# Changing a minibinder against coactosin-like protein

A phenylalanine sits among valines and a methionine on the strands of coactosin-like protein from Pancrustacea. Together with a neighbouring helix, these residues form a largely nonpolar site with charged side chains at its edges.

Target sequence: MPLMYALNFRAVFKYDGSQVMVAAKGQTFDDFKSQFGDDERAFAYIRLLTGDEMSKRAKFLMVTWVGTGVSPIKKAKMSTDKALVKEVLANFAVELTLESAHELDHEAFLQELVKAGGANYGTGVRE

Starting binder, a helical protein of 80 residues: DDEAERRKLKRALRKAKRKLAVVDKKLKKGAGGKRRKRLMKKLRRHKQQIYLLWQLLDGAEEGEERMKAYEKKVDAFLNN

Co-folded model of the target and the binder:
Amino acid sequence: MPLMYALNFRAVFKYDGSQVMVAAKGQTFDDFKSQFGDDERAFAYIRLLTGDEMSKRAKFLMVTWVGTGVSPIKKAKMSTDKALVKEVLANFAVELTLESAHELDHEAFLQELVKAGGANYGTGVRE
Amino acid sequence: DDEAERRKLKRALRKAKRKLAVVDKKLKKGAGGKRRKRLMKKLRRHKQQIYLLWQLLDGAEEGEERMKAYEKKVDAFLNN
């Protein structure tokens, strides 16, 4: 199983009633994709290895998943709770908001991490 | 990287526990009205933060057990 750690999702957060909780953890992209449905609200905290063979680095990505069947009231609650989730996730390079299963793509996630690295370079890191 | 992430999570947990204790003390001093509502909202937020941090550190089942034990300790301390 040499590639089972290519993606590690440290947490998928889901709702139990009105409360956010960690609902799943895992190590495969297939398990990760299985967490998200059209009628669900979720957040995810994901570790990906980036770079080439000689300089791989772990980068973290946050996903906000808003299924297309989610009501406006439930979407509004997610905005409030996203701040809570971000406060417990102190180390991530990219945040994505997704609604369609085809967007759950490993290479697309890696590309977003590369884009964010370039953007961070141009933002004047000193302040 | 994994150890640095865990250290950051542990620092956040200690901070959230301190903030919770401050809010609990203010509530016991007898805040009422709108101030009480705001403090209760902060209390629930800090409890939720502690809950999520334990789940991130130890896993969902262990985090839930730790949160229940922590709530008992906080309640006992503030009632003594």

All structures and outcomes described here were predicted by computation, and none came from an experiment.

In the starting model, binder helix 2 lay across the site, with Leu52 against the target's Phe13. Binder Gln48 and Gln55 hydrogen-bonded to the target backbone, while Asp2 and Glu5 on helix 1 paired with target Arg10. Each trial was compared with the working design, meaning the best sequence up to that point.

## Trial 1: Asp2→Asn and Gln55→Met

With Asp2→Asn in helix 1 and Gln55→Met in helix 2, the binder was predicted to bind worse. Asp2 had formed a salt bridge with target Arg10, and Gln55 a hydrogen bond to the backbone of target Val22. Asparagine lacks the charge and methionine the amide for those interactions, but the variant could not be placed reliably, so its contacts were unknown.

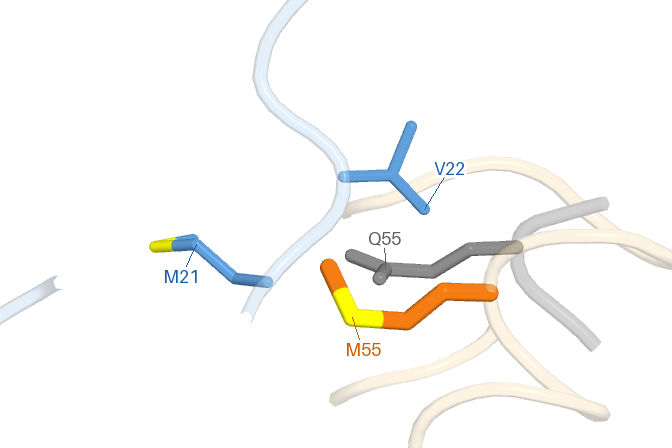
Binder Gln55→Met beside target Met21 and Val22, with the old side chain gray, the new one orange and target residues blue. Only one of the repeated predictions is pictured each time, with dashes for its possible hydrogen bonds; the text follows the consensus of the predictions, so the two can differ.

## Trial 2: Glu5→Arg and Gly59→Tyr

Predicted binding worsened with Glu5→Arg in helix 1 and Gly59→Tyr in the loop after helix 2. Glu5 had paired with target Arg10, which another arginine might repel. Gly59 had only grazed target Lys25, though glycine may have suited the turn. No trustworthy arrangement emerged to check either idea.

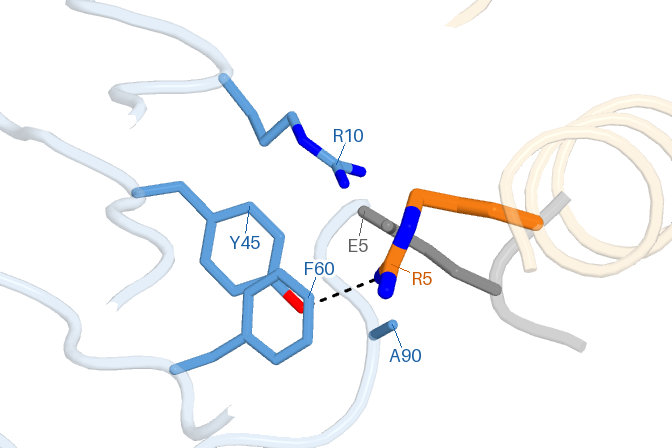
Binder Glu5→Arg with target Arg10, Tyr45, Phe60 and Ala90.

## Trial 3: Glu5→Ser and Gln55→Met

The variant combining Glu5→Ser with Gln55→Met was also predicted to bind worse, leaving the start as the working design. Again its placement was uncertain. As in trial 1, it lacked both an acid facing target Arg10 and the amide facing target Val22, and either loss could have mattered.

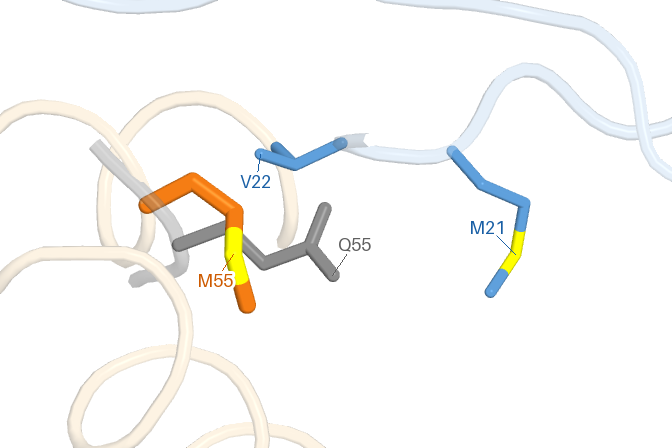
Binder Gln55→Met near target Met21 and Val22.

## Trial 4: Lys8→His and Tyr51→Leu

Lys8→His in helix 1 and Tyr51→Leu in helix 2 gave a design predicted to bind far better, and both were carried forward. Lys8 had scarcely reached target Asn91, whereas histidine rested on the target's loop residues Leu89 and Ala90. Tyr51 had skimmed target Val20 and Met21, whereas leucine settled against Gln19 and Met21.

Binder Glu64 also gained contact with target Met21, although Leu52 left target Leu84 and Leu56 lost its backbone hydrogen bond to target Lys25. The gain plausibly came from compact side chains fitting where longer ones had not, but neither change was tested alone.

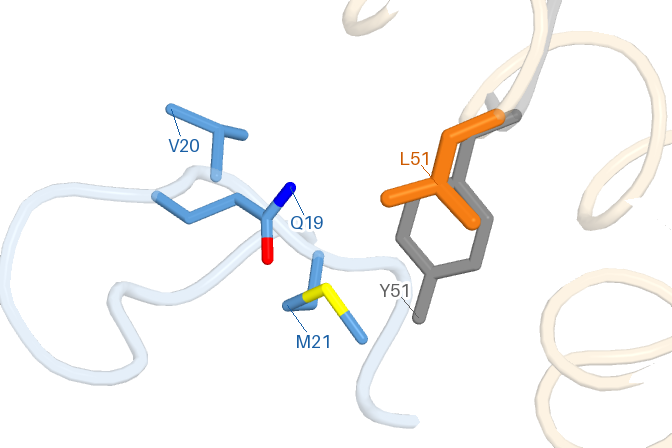
Binder Tyr51→Leu with target Gln19, Val20 and Met21.

## Trial 5: Glu5→Gly and Leu51→Phe

After Glu5→Gly and Leu51→Phe, the binder was expected to bind worse than the new working design. Glycine gave up the salt bridge to target Arg10, and phenylalanine only brushed target Gln19, losing leucine's contact with Met21. The binder shifted, and its Gln48 no longer bonded to the backbone of target Val20. Like tyrosine before it, phenylalanine seemed a poor fit at position 51.

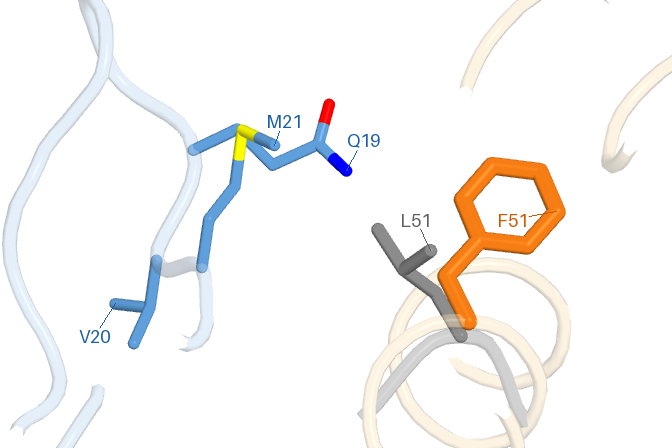
Binder Leu51→Phe with target Gln19, Val20 and Met21.

## Trial 6: Asp2→Glu and Gln49→Phe

Pairing Asp2→Glu with Gln49→Phe in helix 2 made computed binding worse. The longer acid still paired with target Arg10. Phenylalanine kept glutamine's contacts with target Leu84 and Val88 but lay against Glu87 without the hydrogen bond, and binder Arg45 lost its salt bridge to that glutamate. A large nonpolar ring may have been an awkward neighbour for the charge.

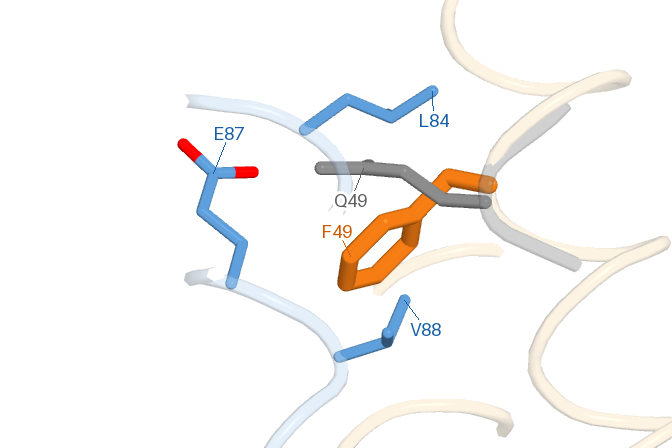
Binder Gln49→Phe with target Leu84, Glu87 and Val88.

## Trial 7: His8→Tyr and Leu52→Val

The design with His8→Tyr and Leu52→Val was predicted to bind far worse. Leu52 had touched target Phe13, Val20, Met21 and Val88, while the shorter valine reached only Phe13. Tyr8 exchanged histidine's packing on the target loop for a hydrogen bond to the backbone of Val88. An underfilled centre is a likely explanation, although the tyrosine may have contributed.

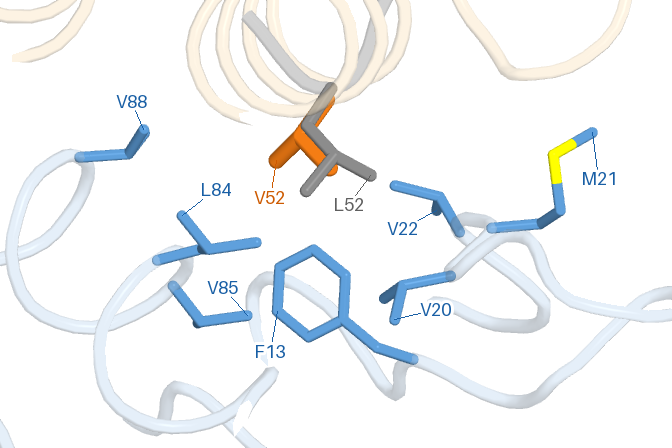
Binder Leu52→Val among target residues including Phe13, Val20, Met21 and Val88.

## Trial 8: His8→Asn and Gln49→Val

His8→Asn and Gln49→Val left predicted binding about the same, and the pair was not adopted. Asparagine made no lasting contact in place of histidine's with the target loop. Valine retained target Leu84 but lost Val88 and the hydrogen bond to Glu87. New packing elsewhere, of binder Gln48 on target Gln19 and binder Leu52 on target Leu84, may have offset these losses.

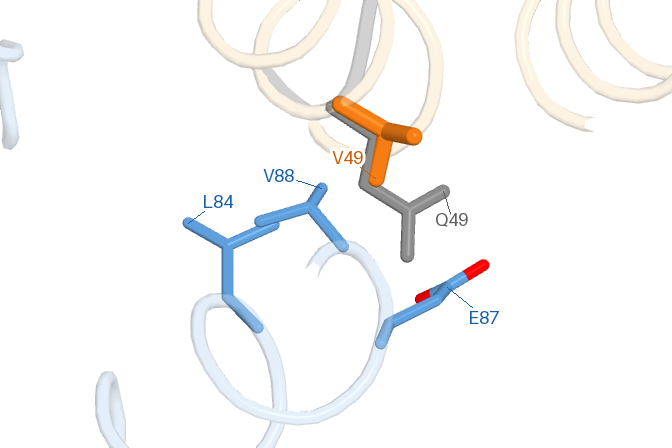
Binder Gln49→Val with target Leu84, Glu87 and Val88.

## Trial 9: Gln48→Gly and Leu53→Phe

Modelled binding was worse with Gln48→Gly and Leu53→Phe, both in helix 2. Glycine removed the hydrogen bond to the backbone of target Val20, along with close packing on Val20 and Leu84, and it also tends to loosen helices. Phenylalanine met target Val88 just as leucine had, so its extra bulk apparently offered little in return.

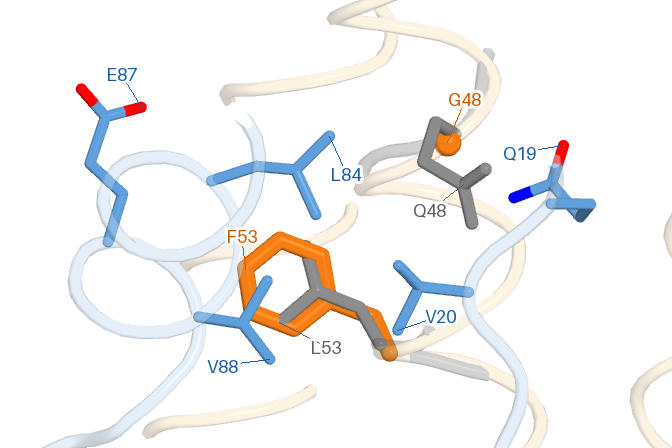
Binder Gln48→Gly and Leu53→Phe with target Gln19, Val20, Leu84, Glu87 and Val88.

## Trial 10: Leu52→Met and Glu64→Val

With Leu52→Met and, in helix 3, Glu64→Val, the binder was predicted to bind about as well as the working design, which stayed in place. Methionine kept target Phe13 and Val88 and traded Val20 and Met21 for Val85. Val64 hardly reached target Met21, where glutamate had packed. Flexible, nonpolar methionine seemed a tolerable substitute at the centre.

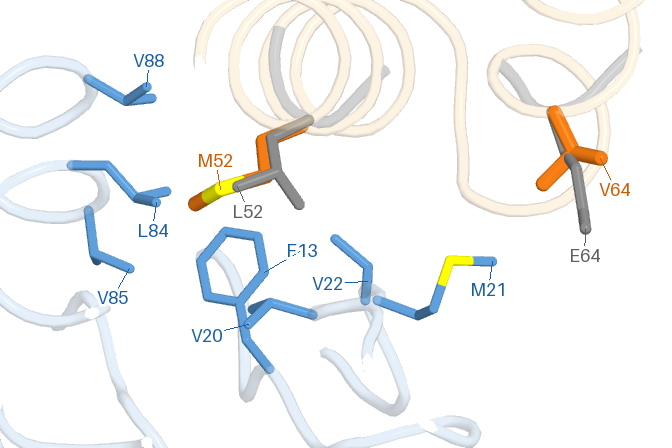
Binder Leu52→Met and Glu64→Val with target residues including Phe13, Met21, Val85 and Val88.

## Trial 11: Leu9→Trp and Gln55→Ile

Leu9→Trp in helix 1, together with Gln55→Ile, led to far worse predicted binding. Tryptophan, like the leucine it replaced, made only glancing contact. Isoleucine still leaned on target Val22 but could not hydrogen-bond to its backbone, and binder Leu51, Leu52 and Leu56 each lost packing along that strand. The glutamine may have helped hold helix 2 in register, though the bulky tryptophan could also have disturbed the fit.

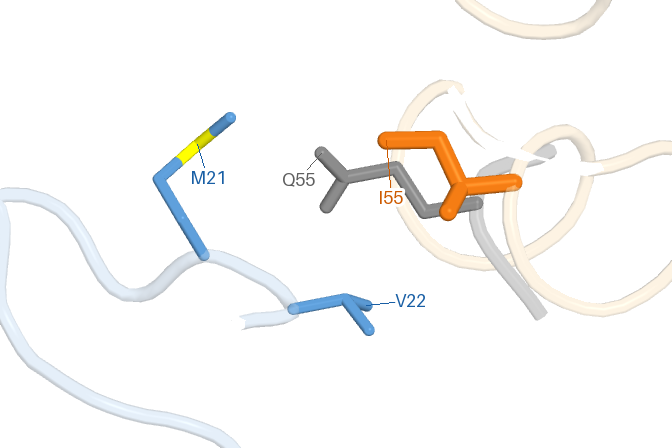
Binder Gln55→Ile beside target Met21 and Val22.

## Trial 12: Leu52→Ile and Ala60→Asp

A variant carrying Leu52→Ile and, in helix 3, Ala60→Asp was predicted to bind worse. Isoleucine held target Phe13 and Val20 but lost Met21 and Val88. Ala60 had lightly touched target Val22, and aspartate found no stable partner. Isoleucine and valine both branch next to the backbone, a shape that may keep position 52 from spanning the target's strands and helix.

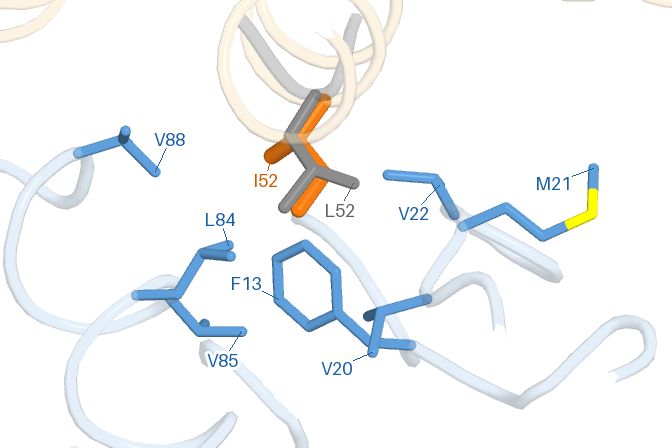
Binder Leu52→Ile among target residues including Phe13, Val20, Met21 and Val88.

## Trial 13: Arg45→Glu and Gln49→Val

With Arg45→Glu and Gln49→Val in helix 2, the binder was predicted to bind better, and both changes entered the working design. Both positions still packed against target Leu84. Arginine's salt bridge and glutamine's hydrogen bond to target Glu87 disappeared, and valine lay against Glu87 without reaching Val88. These contacts do not readily explain the gain, but those polar links were evidently dispensable in the model.

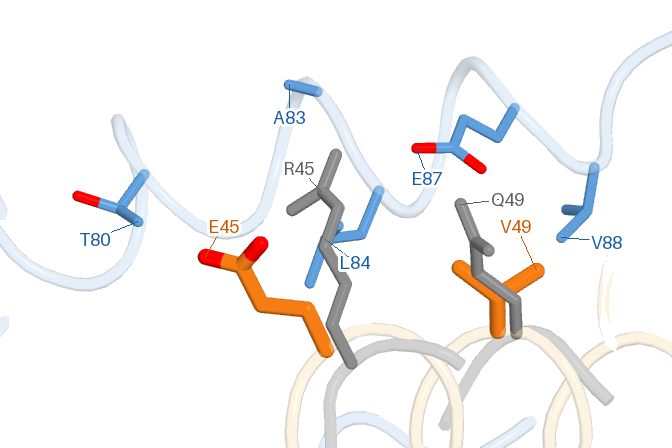
Binder Arg45→Glu and Gln49→Val with target Thr80, Ala83, Leu84, Glu87 and Val88.

## Trial 14: His8→Gln and Glu45→Gln

Introducing His8→Gln and Glu45→Gln worsened computed binding. Gln8 merely grazed target Ala90, where histidine had covered Leu89 and Ala90. Gln45 touched target Leu84 as glutamate had. Lost loop packing might have mattered, but a similar loss was tolerated in trial 8, so removing the charge at position 45 may also have counted.

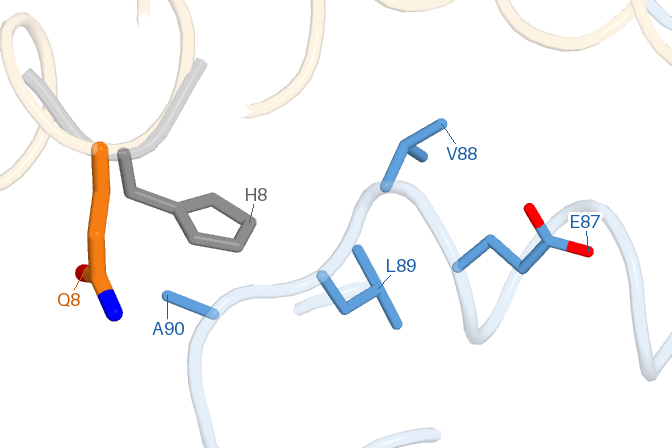
Binder His8→Gln with target Glu87, Val88, Leu89 and Ala90.

## Trial 15: His8→Tyr and Leu52→Tyr

The prediction for His8→Tyr with Leu52→Tyr was far worse binding. Tyr8 kept the loop packing and hydrogen-bonded to the backbone of target Glu87 and Leu89. Tyr52 gained target Leu84 and Val88 but lost Met21, while binder Gln48 stopped packing on target Val20. The contacts alone do not account for so large a drop. A bulky ring with a hydroxyl may have strained the nonpolar centre, although His8→Tyr was also present in trial 7.

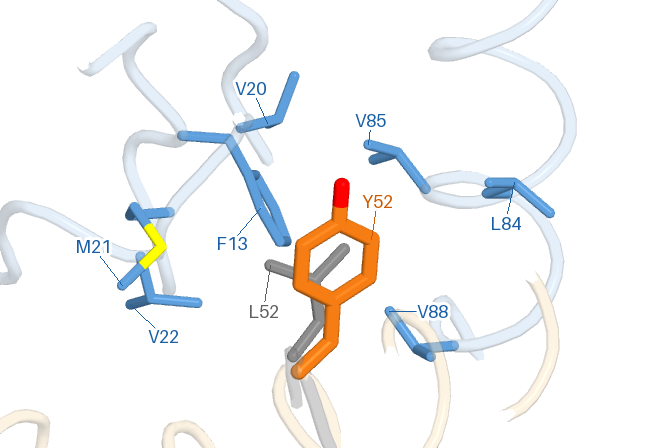
Binder Leu52→Tyr among target residues including Phe13, Val20, Leu84, Val85 and Val88.

## Trial 16: Leu9→Ile and Glu64→Asp

Leu9→Ile and Glu64→Asp produced a binder predicted to bind far worse. Leu9 had brushed target Val88 and Glu64 had rested on target Met21, and neither replacement kept a steady contact. Those losses seem too small to explain the outcome, especially as trial 10 had tolerated weaker contact at position 64. Both new residues favor helices less than the old ones, which may have unsettled the binder itself.

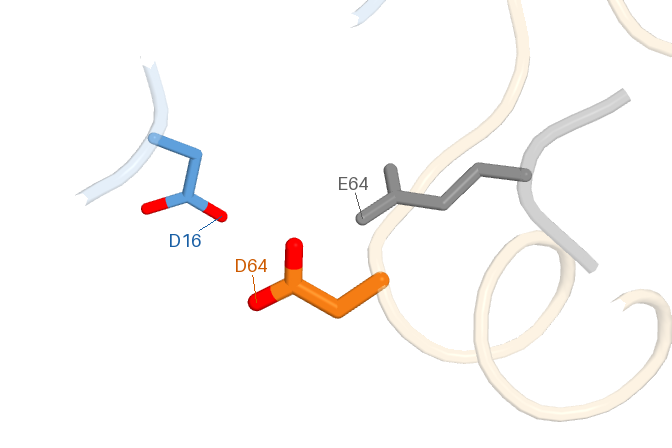
Binder Glu64→Asp with target Asp16, the old binder overlaid on the new pose.

## Trial 17: Leu51→Ala and Leu53→Trp

Modelled binding was far worse after Leu51→Ala and Leu53→Trp. Alanine lost leucine's contact with target Met21, and tryptophan found no partner beyond target Val88, which leucine had already touched. Binder His8 also slipped off target Leu89, and binder Gln48 lost its packing on target Val20. The pair probably removed bulk where it was useful and added it where there was little room.

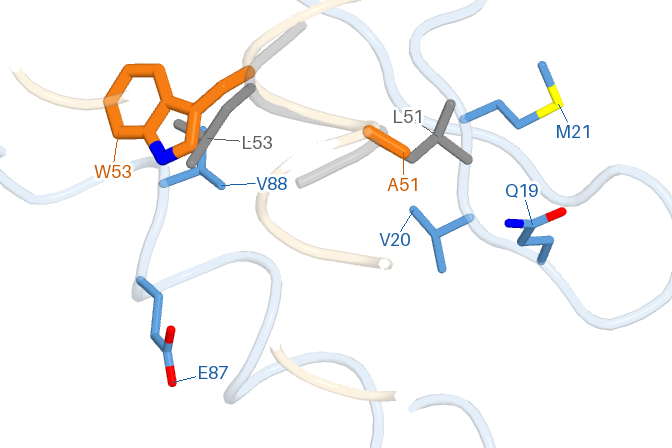
Binder Leu51→Ala and Leu53→Trp with target Gln19, Val20, Met21, Glu87 and Val88.

## Trial 18: Leu9→Tyr and Leu56→Tyr

With Leu9→Tyr and, in helix 2, Leu56→Tyr, the design was expected to bind worse. Tyr9 went beyond leucine's faint contact, covering target Val88, Leu89 and Ala90 and bonding to the Ala90 backbone. Position 56, however, left target Phe13, Val22 and Val88 for Arg10, Ala11 and Tyr45, and binder Asp2 lost its salt bridge to Arg10. Gains at the loop apparently could not repay these losses.

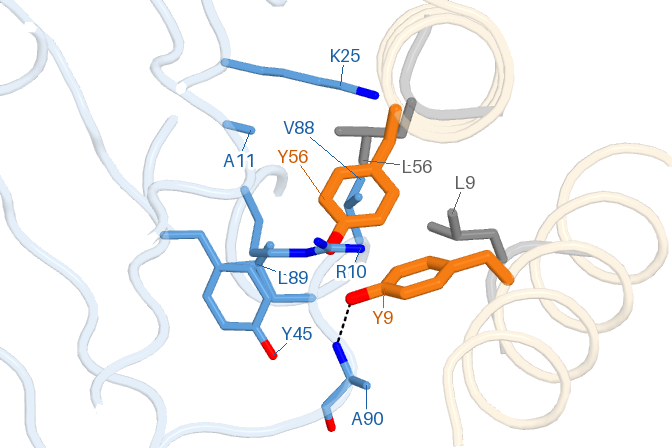
Binder Leu9→Tyr and Leu56→Tyr with target residues including Arg10, Ala11, Tyr45, Val88 and Ala90.

## Trial 19: Leu53→Ala and Glu64→Ala

The binder with Leu53→Ala and Glu64→Ala was predicted to bind better, and both changes were kept. Ala53 only skimmed target Val88, and Ala64 target Met21, where their predecessors had packed. Meanwhile binder His8 and Leu9 closed onto target Val88, and His8 gained a hydrogen bond to the backbone of target Glu87. A smaller residue at 53 may have let helix 1 approach, consistent with the poorer predictions for phenylalanine and tryptophan there. Alanine may also have steadied helix 3.

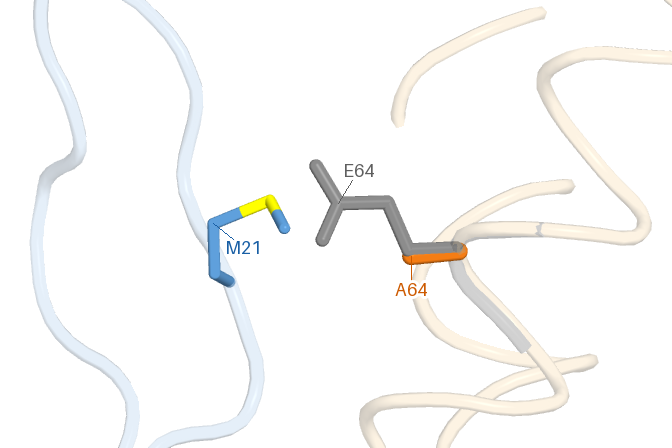
Binder Glu64→Ala beside target Met21.

## The resulting design

The best design overall came from trial 19 and was predicted to bind far better than the start. It carried Lys8→His, Arg45→Glu, Gln49→Val, Tyr51→Leu, Leu53→Ala and Glu64→Ala.

Final sequence: DDEAERRHLKRALRKAKRKLAVVDKKLKKGAGGKRRKRLMKKLREHKQVILLAWQLLDGAEEGAERMKAYEKKVDAFLNN

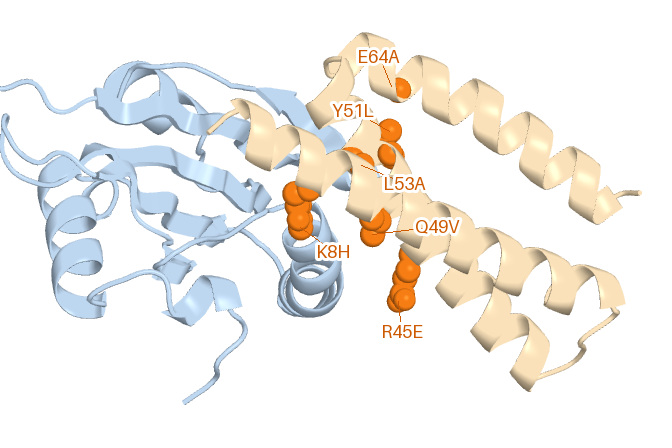
The whole final complex, with the target pale blue, the binder pale orange and side chains that differ from the start as orange spheres.

## What this target wants from a binder

Because changes came in pairs, preferences at single positions remain inferences. The predictions favored medium-sized nonpolar side chains at the centre: leucine or possibly methionine at binder position 52 and leucine at 56 against target Phe13 and Val88, with leucine at 51 on target Met21. Flanking these, the best designs kept glutamines at 48 and 55 to hydrogen-bond with the backbone of target Val20 and Val22.

At the edges, the predictions favored acids at binder positions 2 and 5 facing target Arg10, histidine at 8 on the target loop, and leucine at 9 beside target Val88. Glutamate at 45 with valine at 49 suited the target helix, and alanines at 53 and 64 did well together.

The predictions argued against aromatic rings at binder positions 49, 51, 52, 53 and 56, valine or isoleucine at 52, and tyrosine at 8. They also disfavored designs that shrank Leu51 to alanine, removed either backbone-bonding glutamine, or gave up an acid facing target Arg10.